# Designing a minibinder against a Bacteroidia flavodoxin

The starting design is a 72-residue minibinder that lays a helix and a small β-sheet against a flavodoxin from Bacteroidia. All structures and binding outcomes described here are computer predictions rather than measurements.

Target sequence: MGNLQDDFETFVDTLSLCNLEGKKVALFGLGDQFTYPDTFCNGMGKLYEIIKDKGCVFVGAWPCEEYDFSDSLALIDGKFIGLALDEDNEPDLTDYRLKEWVKIL

Starting binder sequence: QEEEEEEIFILLEIEDDIEESDEEIRRLFRKLVEIFRKIKKLREEETGEEGELILYVFKTKSFAAAFLILED

The binder's third strand runs alongside a target strand, with Ala64, Ala66, Leu68 and Leu70 making backbone hydrogen bonds to target Leu30, Phe28, Ala26 and Lys24. From the binder's helix, Leu32, Ile35, Ile39 and Leu42 cover a hydrophobic surface that includes target Phe28, Leu98, Trp101 and Val102. Binder Lys31, Lys38 and Glu71 form salt bridges with target Glu87, Asp95 and Lys23, respectively.

Every mutation is in the binder. Each variant is made from, and compared with, the best design so far, called the incumbent.

Variant 1. Glu13→Ile + Leu32→Tyr + Leu70→Phe on the target: probable large improvement. Tyr32 keeps the leucine's contacts with target Phe28 and Leu30 and adds a hydrogen bond to the Leu30 backbone. Phe70 preserves the strand pairing while reaching beyond target Lys24 to Val25, Ala26, Val59 and Leu105. Position 13 has no steady contact before or after. The pose shifts, bringing binder Glu46 against target Lys99 and Lys103. Both rings plausibly help by covering more surface, though their contributions cannot be separated. This variant becomes the incumbent.

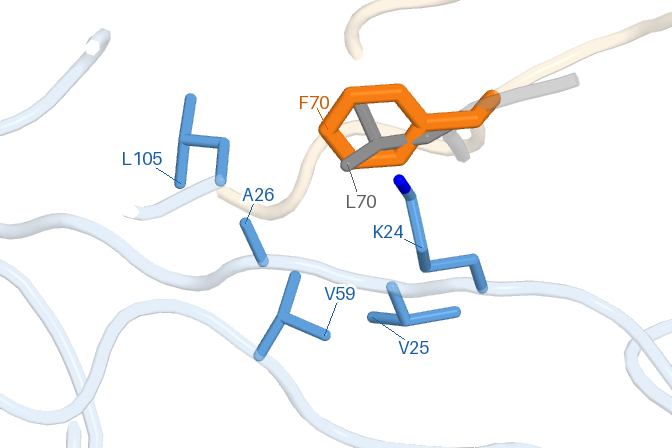
Leu70→Phe beside target Lys24, Val25, Ala26, Val59 and Leu105, with the old side chain gray, the new one orange and target residues blue. The close-ups each come from a single predicted structure, whose polar contacts are dashed; only those that persist from model to model count as bonds in the text.

Variant 2. Once Lys31→Glu + Tyr32→Ser is introduced, the predicted interaction weakens sharply. In the helix, Ser32 only grazes target Phe28 and Leu30 and loses the hydrogen bond, while Glu31 puts a negative charge near target Glu87. Lost packing and charge repulsion could each explain why the binder adopts a different pose. The incumbent stays.

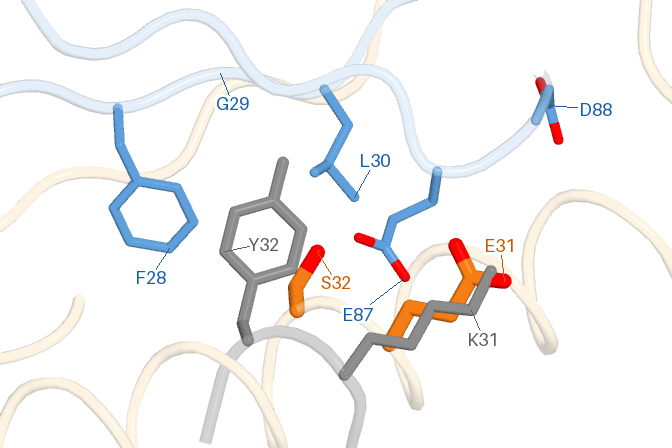
Tyr32→Ser and Lys31→Glu with target Phe28, Gly29, Leu30, Glu87 and Asp88.

Variant 3. On the matter of Leu42→His + Ala65→Asp + Phe70→Ile, predicted binding suffers badly. His42 keeps the leucine's neighbours and adds a hydrogen bond to target Asp95, but the pose shifts and neither mutated strand position holds a steady contact. Ala65 had rested against target Gly43 and Leu47, probably a poor setting for a charge. Ile70 loses both the ring's packing and the backbone bond to target Lys24. Nothing is carried forward.

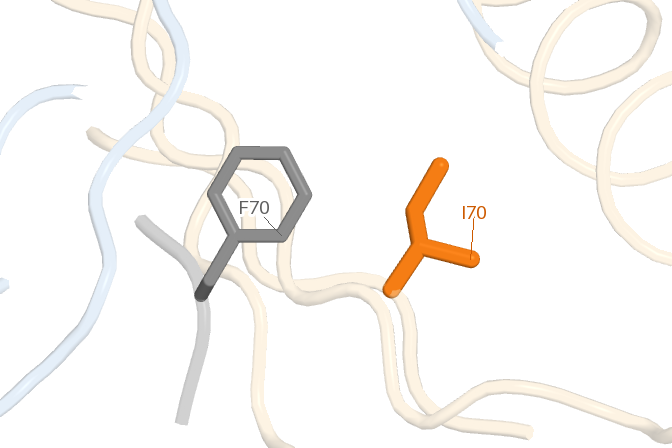
Phe70→Ile, with the old binder laid onto the new pose and no target residue close enough to draw.

Variant 4. Tyr32→Phe + Thr60→Asn + Glu71→Lys on the target: probable large impairment. Phe32 still lies against target Phe28 and Leu30 but lacks the hydroxyl for the backbone hydrogen bond. Lys71 gives up the salt bridge to target Lys23, and Asn60, in a loop, merely brushes target Leu4. The pose shifts, and binder Glu46 leaves the target helix. The lost polar interactions are plausible causes, though neither is tested alone. The incumbent holds.

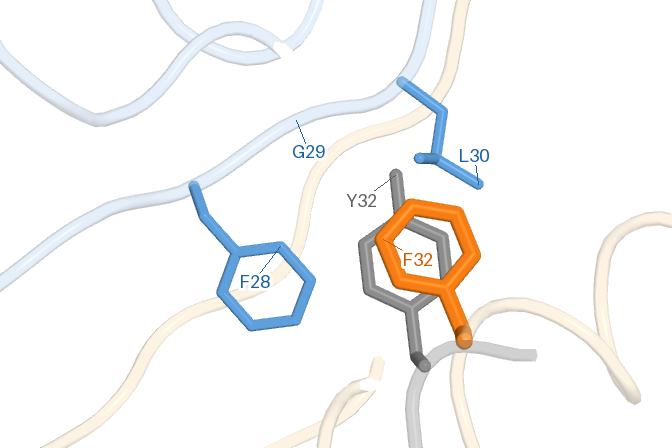
Tyr32→Phe with target Phe28, Gly29 and Leu30.

Variant 5. Once Arg43→Val + Ala65→Asn is introduced, the modelled interaction weakens greatly. Val43, in the helix, meets target Val102 more fully than the arginine did. Asn65, however, loses the alanine's contacts with target Gly43 and Leu47, and the pose shifts. As with aspartate, a larger polar group may not fit where a methyl sits close against the target helix. The variant is set aside.

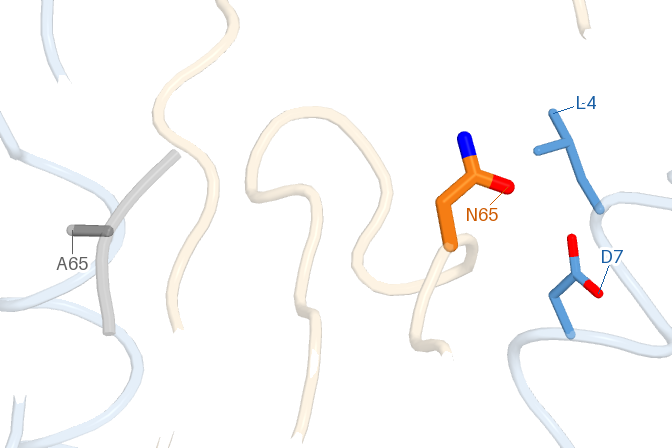
Ala65→Asn with target Leu4 and Asp7, the old binder laid onto the new pose.

Variant 6. On the matter of Tyr32→Ile + Leu42→Phe + Phe67→Met, computed binding suffers. Ile32 retains target Phe28 but loses Leu30 and the hydrogen bond. Phe42 keeps the leucine's contacts and adds target Asp95, while nearby binder Glu46 loses its packing against target Lys99 and Val102, perhaps crowded by the ring. Met67, in the third strand, gives up target Leu47. Blame cannot be assigned among the three, and the incumbent remains.

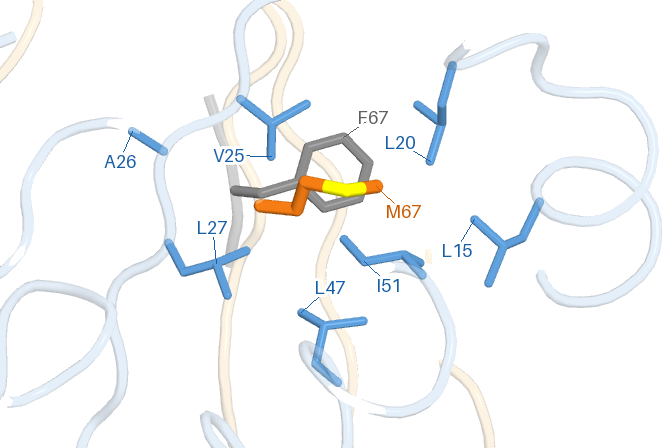
Phe67→Met among target Leu15, Leu20, Val25, Ala26, Leu27, Leu47 and Ile51.

Variant 7. Tyr32→Phe + Ile35→Asn + Leu42→Ala on the target: probable large impairment. No reliable pose emerges, so only the old contacts can guide us. The mutations remove the hydroxyl that bonds to target Leu30, put a polar group where Ile35 met target Phe28, Leu85 and Leu98, and shorten the side chain covering target Leu98, Lys99 and Val102. Together they may strip too much from one face of the helix. None is kept.

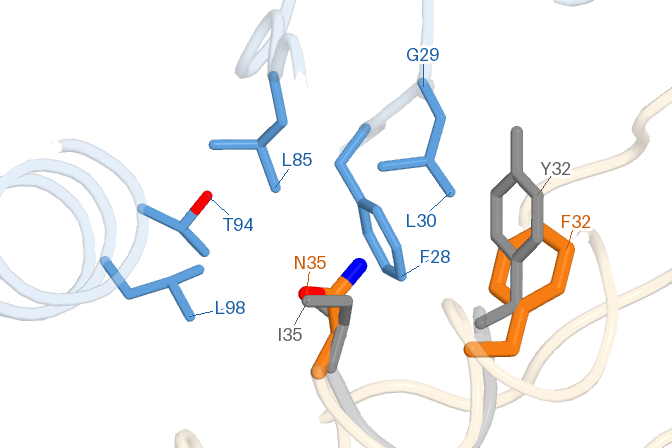
Ile35→Asn and Tyr32→Phe laid onto the earlier design's pose, with target Phe28, Gly29, Leu30, Leu85, Thr94 and Leu98.

Variant 8. Once Ile39→Leu + Leu42→Ser is introduced, the predicted interaction weakens severely. Again the binder cannot be placed with confidence. Ile39 had nestled against target Phe28, Leu98 and Trp101, and leucine preserves its size and hydrophobicity. Serine at 42 is the more drastic change, probably too small and polar to cover target Leu98 and Val102. The incumbent is unchanged.

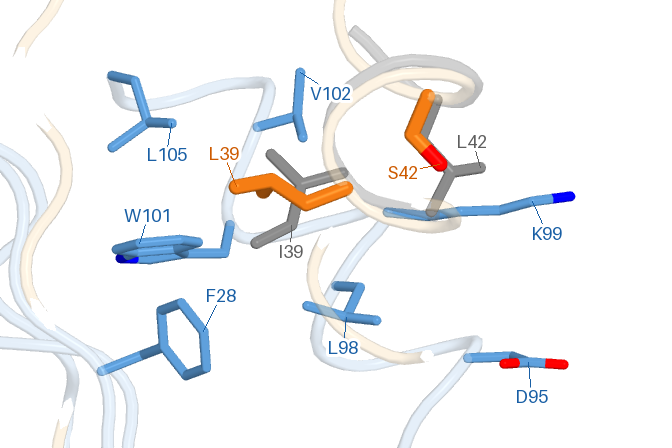
Ile39→Leu and Leu42→Ser with target Phe28, Asp95, Leu98, Lys99, Trp101, Val102 and Leu105.

Variant 9. On the matter of Phe9→Lys + Glu46→Lys + Phe63→Glu, predicted binding suffers. Glu46 had formed a salt bridge with target Lys99 and lain against Val102 and Lys103; its replacement makes no steady contact. Glu63, in a loop, gains a salt bridge to the target's own Lys46, and position 9 stays out of the interface. The pose shifts, and reversing the charge beside target Lys99 and Lys103 seems the likeliest cost. The incumbent stands.

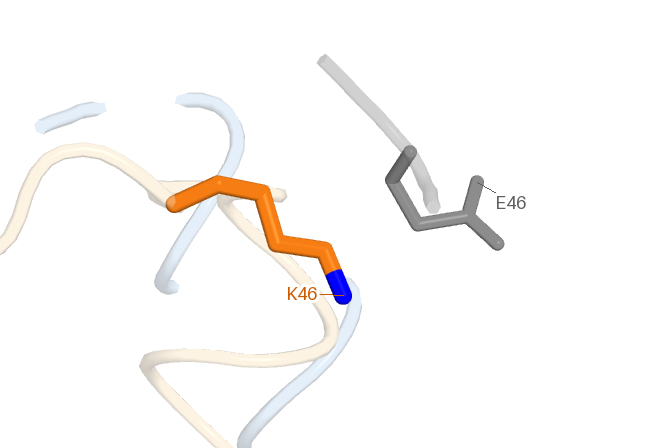
Glu46→Lys, with the old binder laid onto the new pose and no target residue near enough to show.

Variant 10. Phe63→Ser + Ala64→Ser + Leu68→Ile on the target: probable improvement. Ser63 only skims target Gly43 and Lys46, where the ring had rested, and Ser64 makes glancing contacts around target Gly29 and Met44. Ile68 keeps the backbone bond to target Ala26 and the contact with Phe28, but loses Trp101. The contacts do not explain the gain, although β-branched isoleucine generally suits a strand. All three mutations pass into the new incumbent.

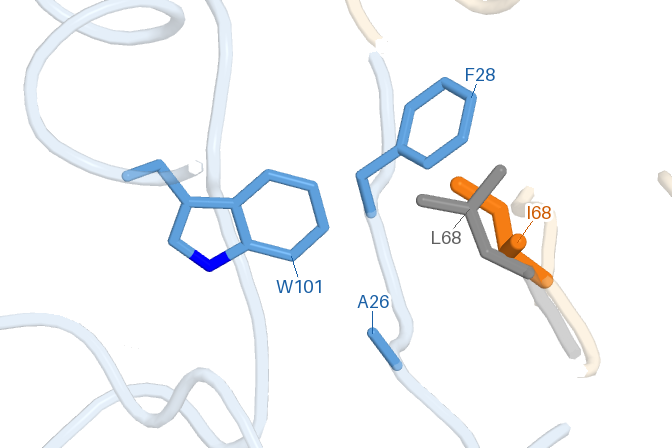
Leu68→Ile with target Ala26, Phe28 and Trp101.

Variant 11. Once Lys38→Met + Glu71→Met is introduced, the modelled interaction persists essentially unaltered. The salt bridges to target Asp95 and Lys23 both disappear, though Met38 still leans on target Leu98. Such bridges may be worth little when water competes for the charges. The trouble in variant 4 is therefore unlikely to be just the missing bridge at 71. The incumbent is retained.

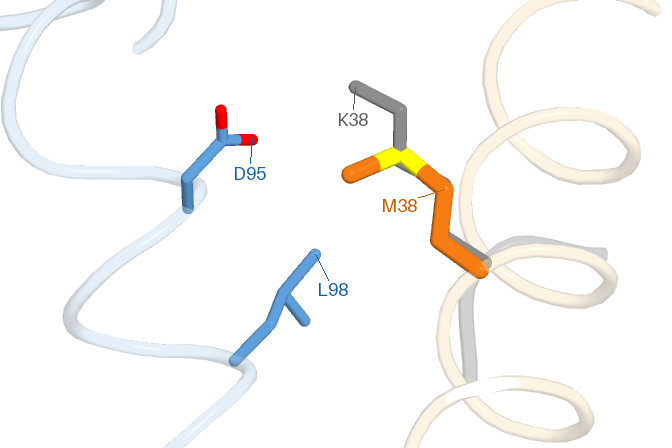
Lys38→Met with target Asp95 and Leu98.

Variant 12. On the matter of Leu12→Met + Arg43→Ile + Phe70→Glu, computed binding suffers heavily. The binder takes a different pose, in which Met12 meets target Phe28 instead of Phe11, and Ile43 touches target Val102 and Leu105. Glu70 loses all steady contact, including the backbone bond to target Lys24. A carboxylate is probably a poor substitute for a ring beside target Val25, Ala26 and Leu105. The variant is dropped.

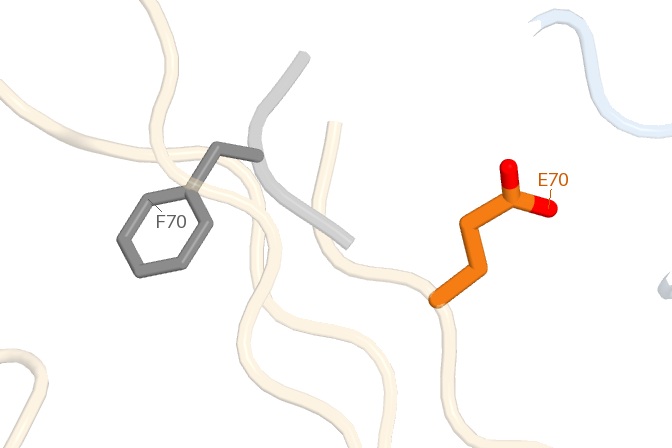
Phe70→Glu, with the old binder laid onto the new pose and no target residue within drawing range.

Variant 13. Asp16→Ile + Tyr56→Ile + Phe67→Val on the target: probable wash. Loop position 16 loses only a faint contact with target Leu4. Ile56, in the second strand, trades target Cys18 for Leu15. Val67 keeps target Val25, Leu27 and Leu47 but no longer reaches Leu15 or Ile51. This side of the sheet appears to accept hydrophobic residues of different sizes. The incumbent stays.

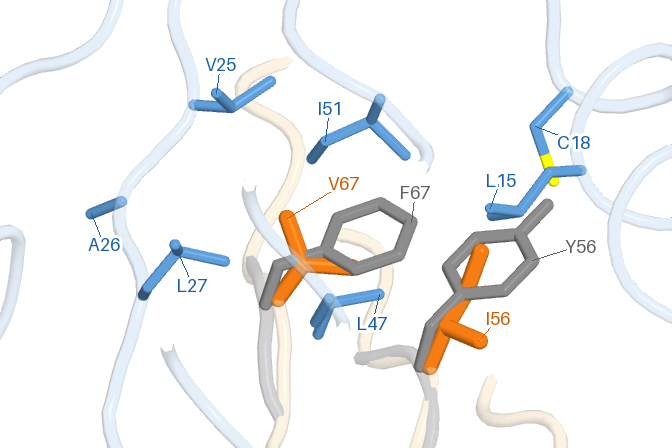
Phe67→Val and Tyr56→Ile with target Leu15, Cys18, Val25, Ala26, Leu27, Leu47 and Ile51.

Variant 14. Once Ile14→Tyr + Ala66→Val is introduced, the predicted interaction weakens markedly. Tyr14, in a loop, leaves target Phe8 and Phe11 for Leu4. Val66 keeps the alanine's backbone bond and packing with target Phe28. Elsewhere, binder Arg43 comes close to the like charge of target Lys24. Extra bulk at either mutated site may disturb the fit, but the contacts explain so large a loss only poorly. Neither mutation is kept.

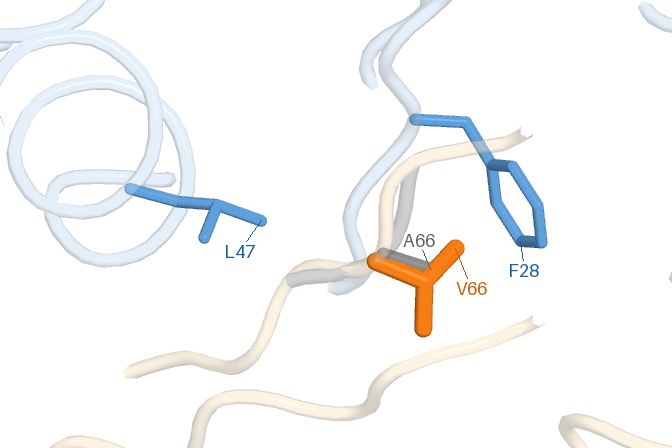
Ala66→Val with target Phe28 and Leu47.

Variant 15. On the matter of Leu55→Met + Phe58→Tyr + Ser64→Leu, modelled binding suffers greatly. Met55 still meets target Phe28. Its strand neighbour Tyr58 keeps target Leu47 and Ile50 but loses Phe11 and Lys46, and Leu64 only brushes target Leu30 as the pose shifts. The added hydroxyl may sit badly among hydrophobic neighbours, or leucine may be too bulky near target Gly29 and Gly43. The incumbent holds.

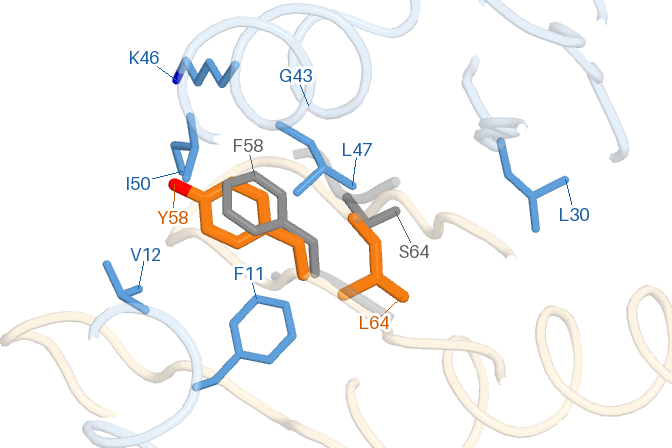
Phe58→Tyr and Ser64→Leu with target Phe11, Val12, Leu30, Gly43, Lys46, Leu47 and Ile50.

Variant 16. Leu12→Val + Lys38→Met on the target: probable wash. Val12, in the first strand, no longer reaches target Phe11. Met38 again keeps target Leu98 while surrendering the salt bridge to Asp95. This second neutral result strengthens the inference that the bridge is dispensable. The incumbent remains.

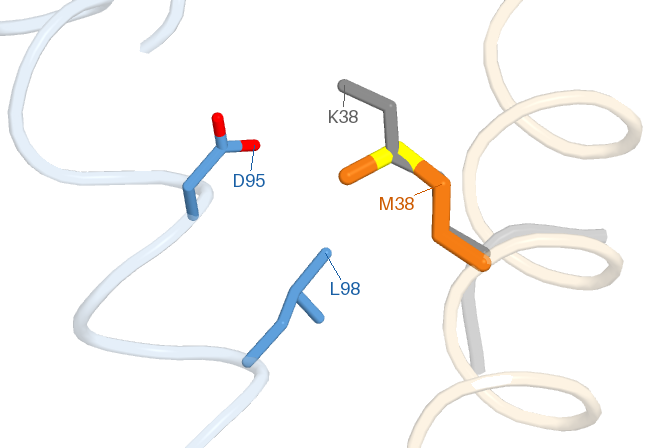
Lys38→Met beside target Asp95 and Leu98.

Variant 17. Once Asp16→Arg + Ile39→Leu + Ile69→Val is introduced, the computed interaction persists much as before. Arg16 makes no steady contact. Leu39 keeps target Leu98 and Trp101 but loses Phe28, and Val69, in the third strand, keeps target Lys23 but loses Leu20. Since leucine is tolerated at 39 here, Leu42→Ser becomes the stronger suspect in variant 8. The incumbent is unchanged.

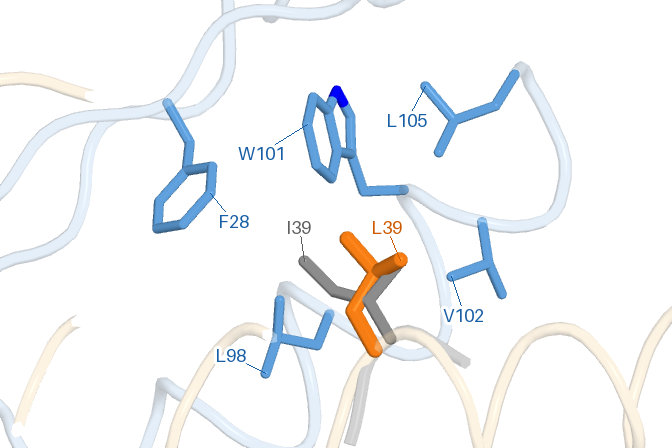
Ile39→Leu with target Phe28, Leu98, Trp101, Val102 and Leu105.

Variant 18. On the matter of Ile35→Asn + Phe67→Met, predicted binding improves. Asn35 gives up target Leu30, Leu85 and Leu98, but stays against Phe28 and gains a hydrogen bond to Glu87. Met67 keeps target Val25 and Leu27, exchanging Leu15, Leu47 and Ile51 for Leu20. The new hydrogen bond may pay for the lost packing, though neither mutation is isolated. Both appeared in poorer variants, 7 and 6, where the accompanying changes at 32 and 42 now look more suspect. This variant becomes the incumbent.

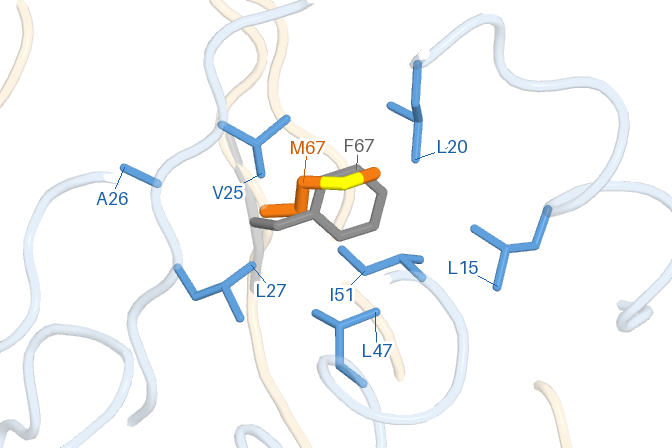
Phe67→Met with target Leu15, Leu20, Val25, Ala26, Leu27, Leu47 and Ile51.

Variant 19. Ile39→Pro + Ala66→Ser + Phe70→Met on the target: probable large impairment. No dependable pose is found. Proline lacks the backbone NH that a helix needs and may distort the segment facing target Leu98 and Trp101. Ser66 introduces a hydroxyl where alanine met target Phe28, and Met70 removes the ring that spanned target Lys24 to Leu105. Any of these could contribute, and none is kept.

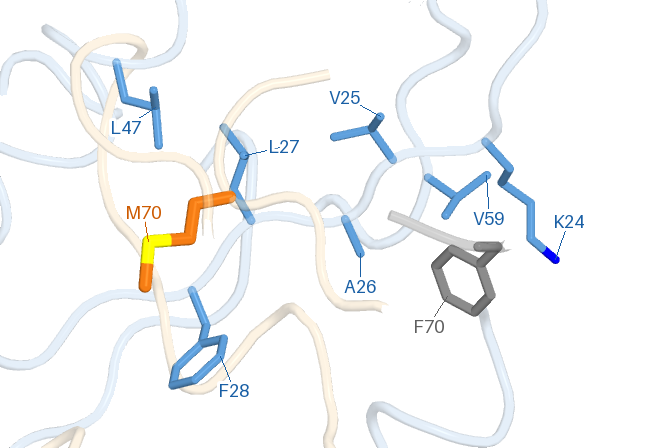
Phe70→Met laid onto the earlier design's pose, with target Lys24, Val25, Ala26, Leu27, Phe28, Leu47 and Val59.

The best design overall is variant 18, predicted to bind far better than the start and with a confidently modelled interface. It carries Glu13→Ile + Leu32→Tyr + Ile35→Asn + Phe63→Ser + Ala64→Ser + Phe67→Met + Leu68→Ile + Leu70→Phe.

Final binder sequence: QEEEEEEIFILLIIEDDIEESDEEIRRLFRKYVENFRKIKKLREEETGEEGELILYVFKTKSSSAAMIIFED

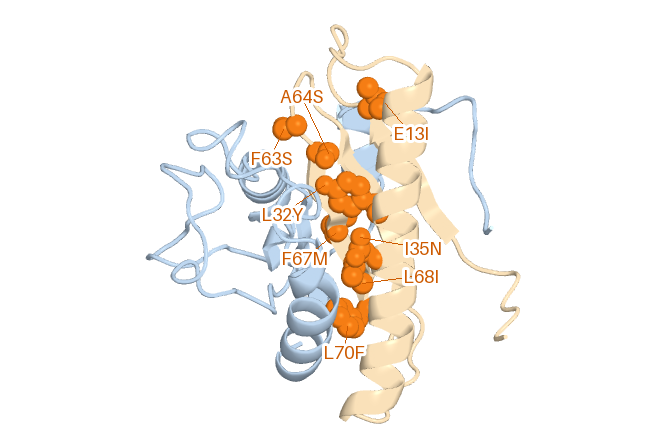
The whole final complex, with the target pale blue, the binder pale orange and the side chains that differ from the start as orange spheres.

What does this target want? Every variant combines mutations, so preferences at single positions are inferences. The predictions favor a binder strand that pairs through positions 66, 68 and 70 with target Phe28, Ala26 and Lys24. Along it they favor small residues at 64, alanine at 65 and 66, and phenylalanine at 70, while 67 accepts several hydrophobic side chains.

On the binder's helix, they favor tyrosine at 32, which both covers target Phe28 and bonds to the Leu30 backbone. They also favor isoleucine or leucine at 39, leucine at 42 over target Leu98 and Val102, and glutamate at 46 beside target Lys99. Asparagine suits 35 when it can reach target Glu87, whereas the salt bridges from binder positions 38 and 71 appear optional.

The predictions argue against larger polar residues at 65, replacing Tyr32, Leu42 or Phe70, putting proline in the helix, and placing like charges beside target Glu87 or Lys99.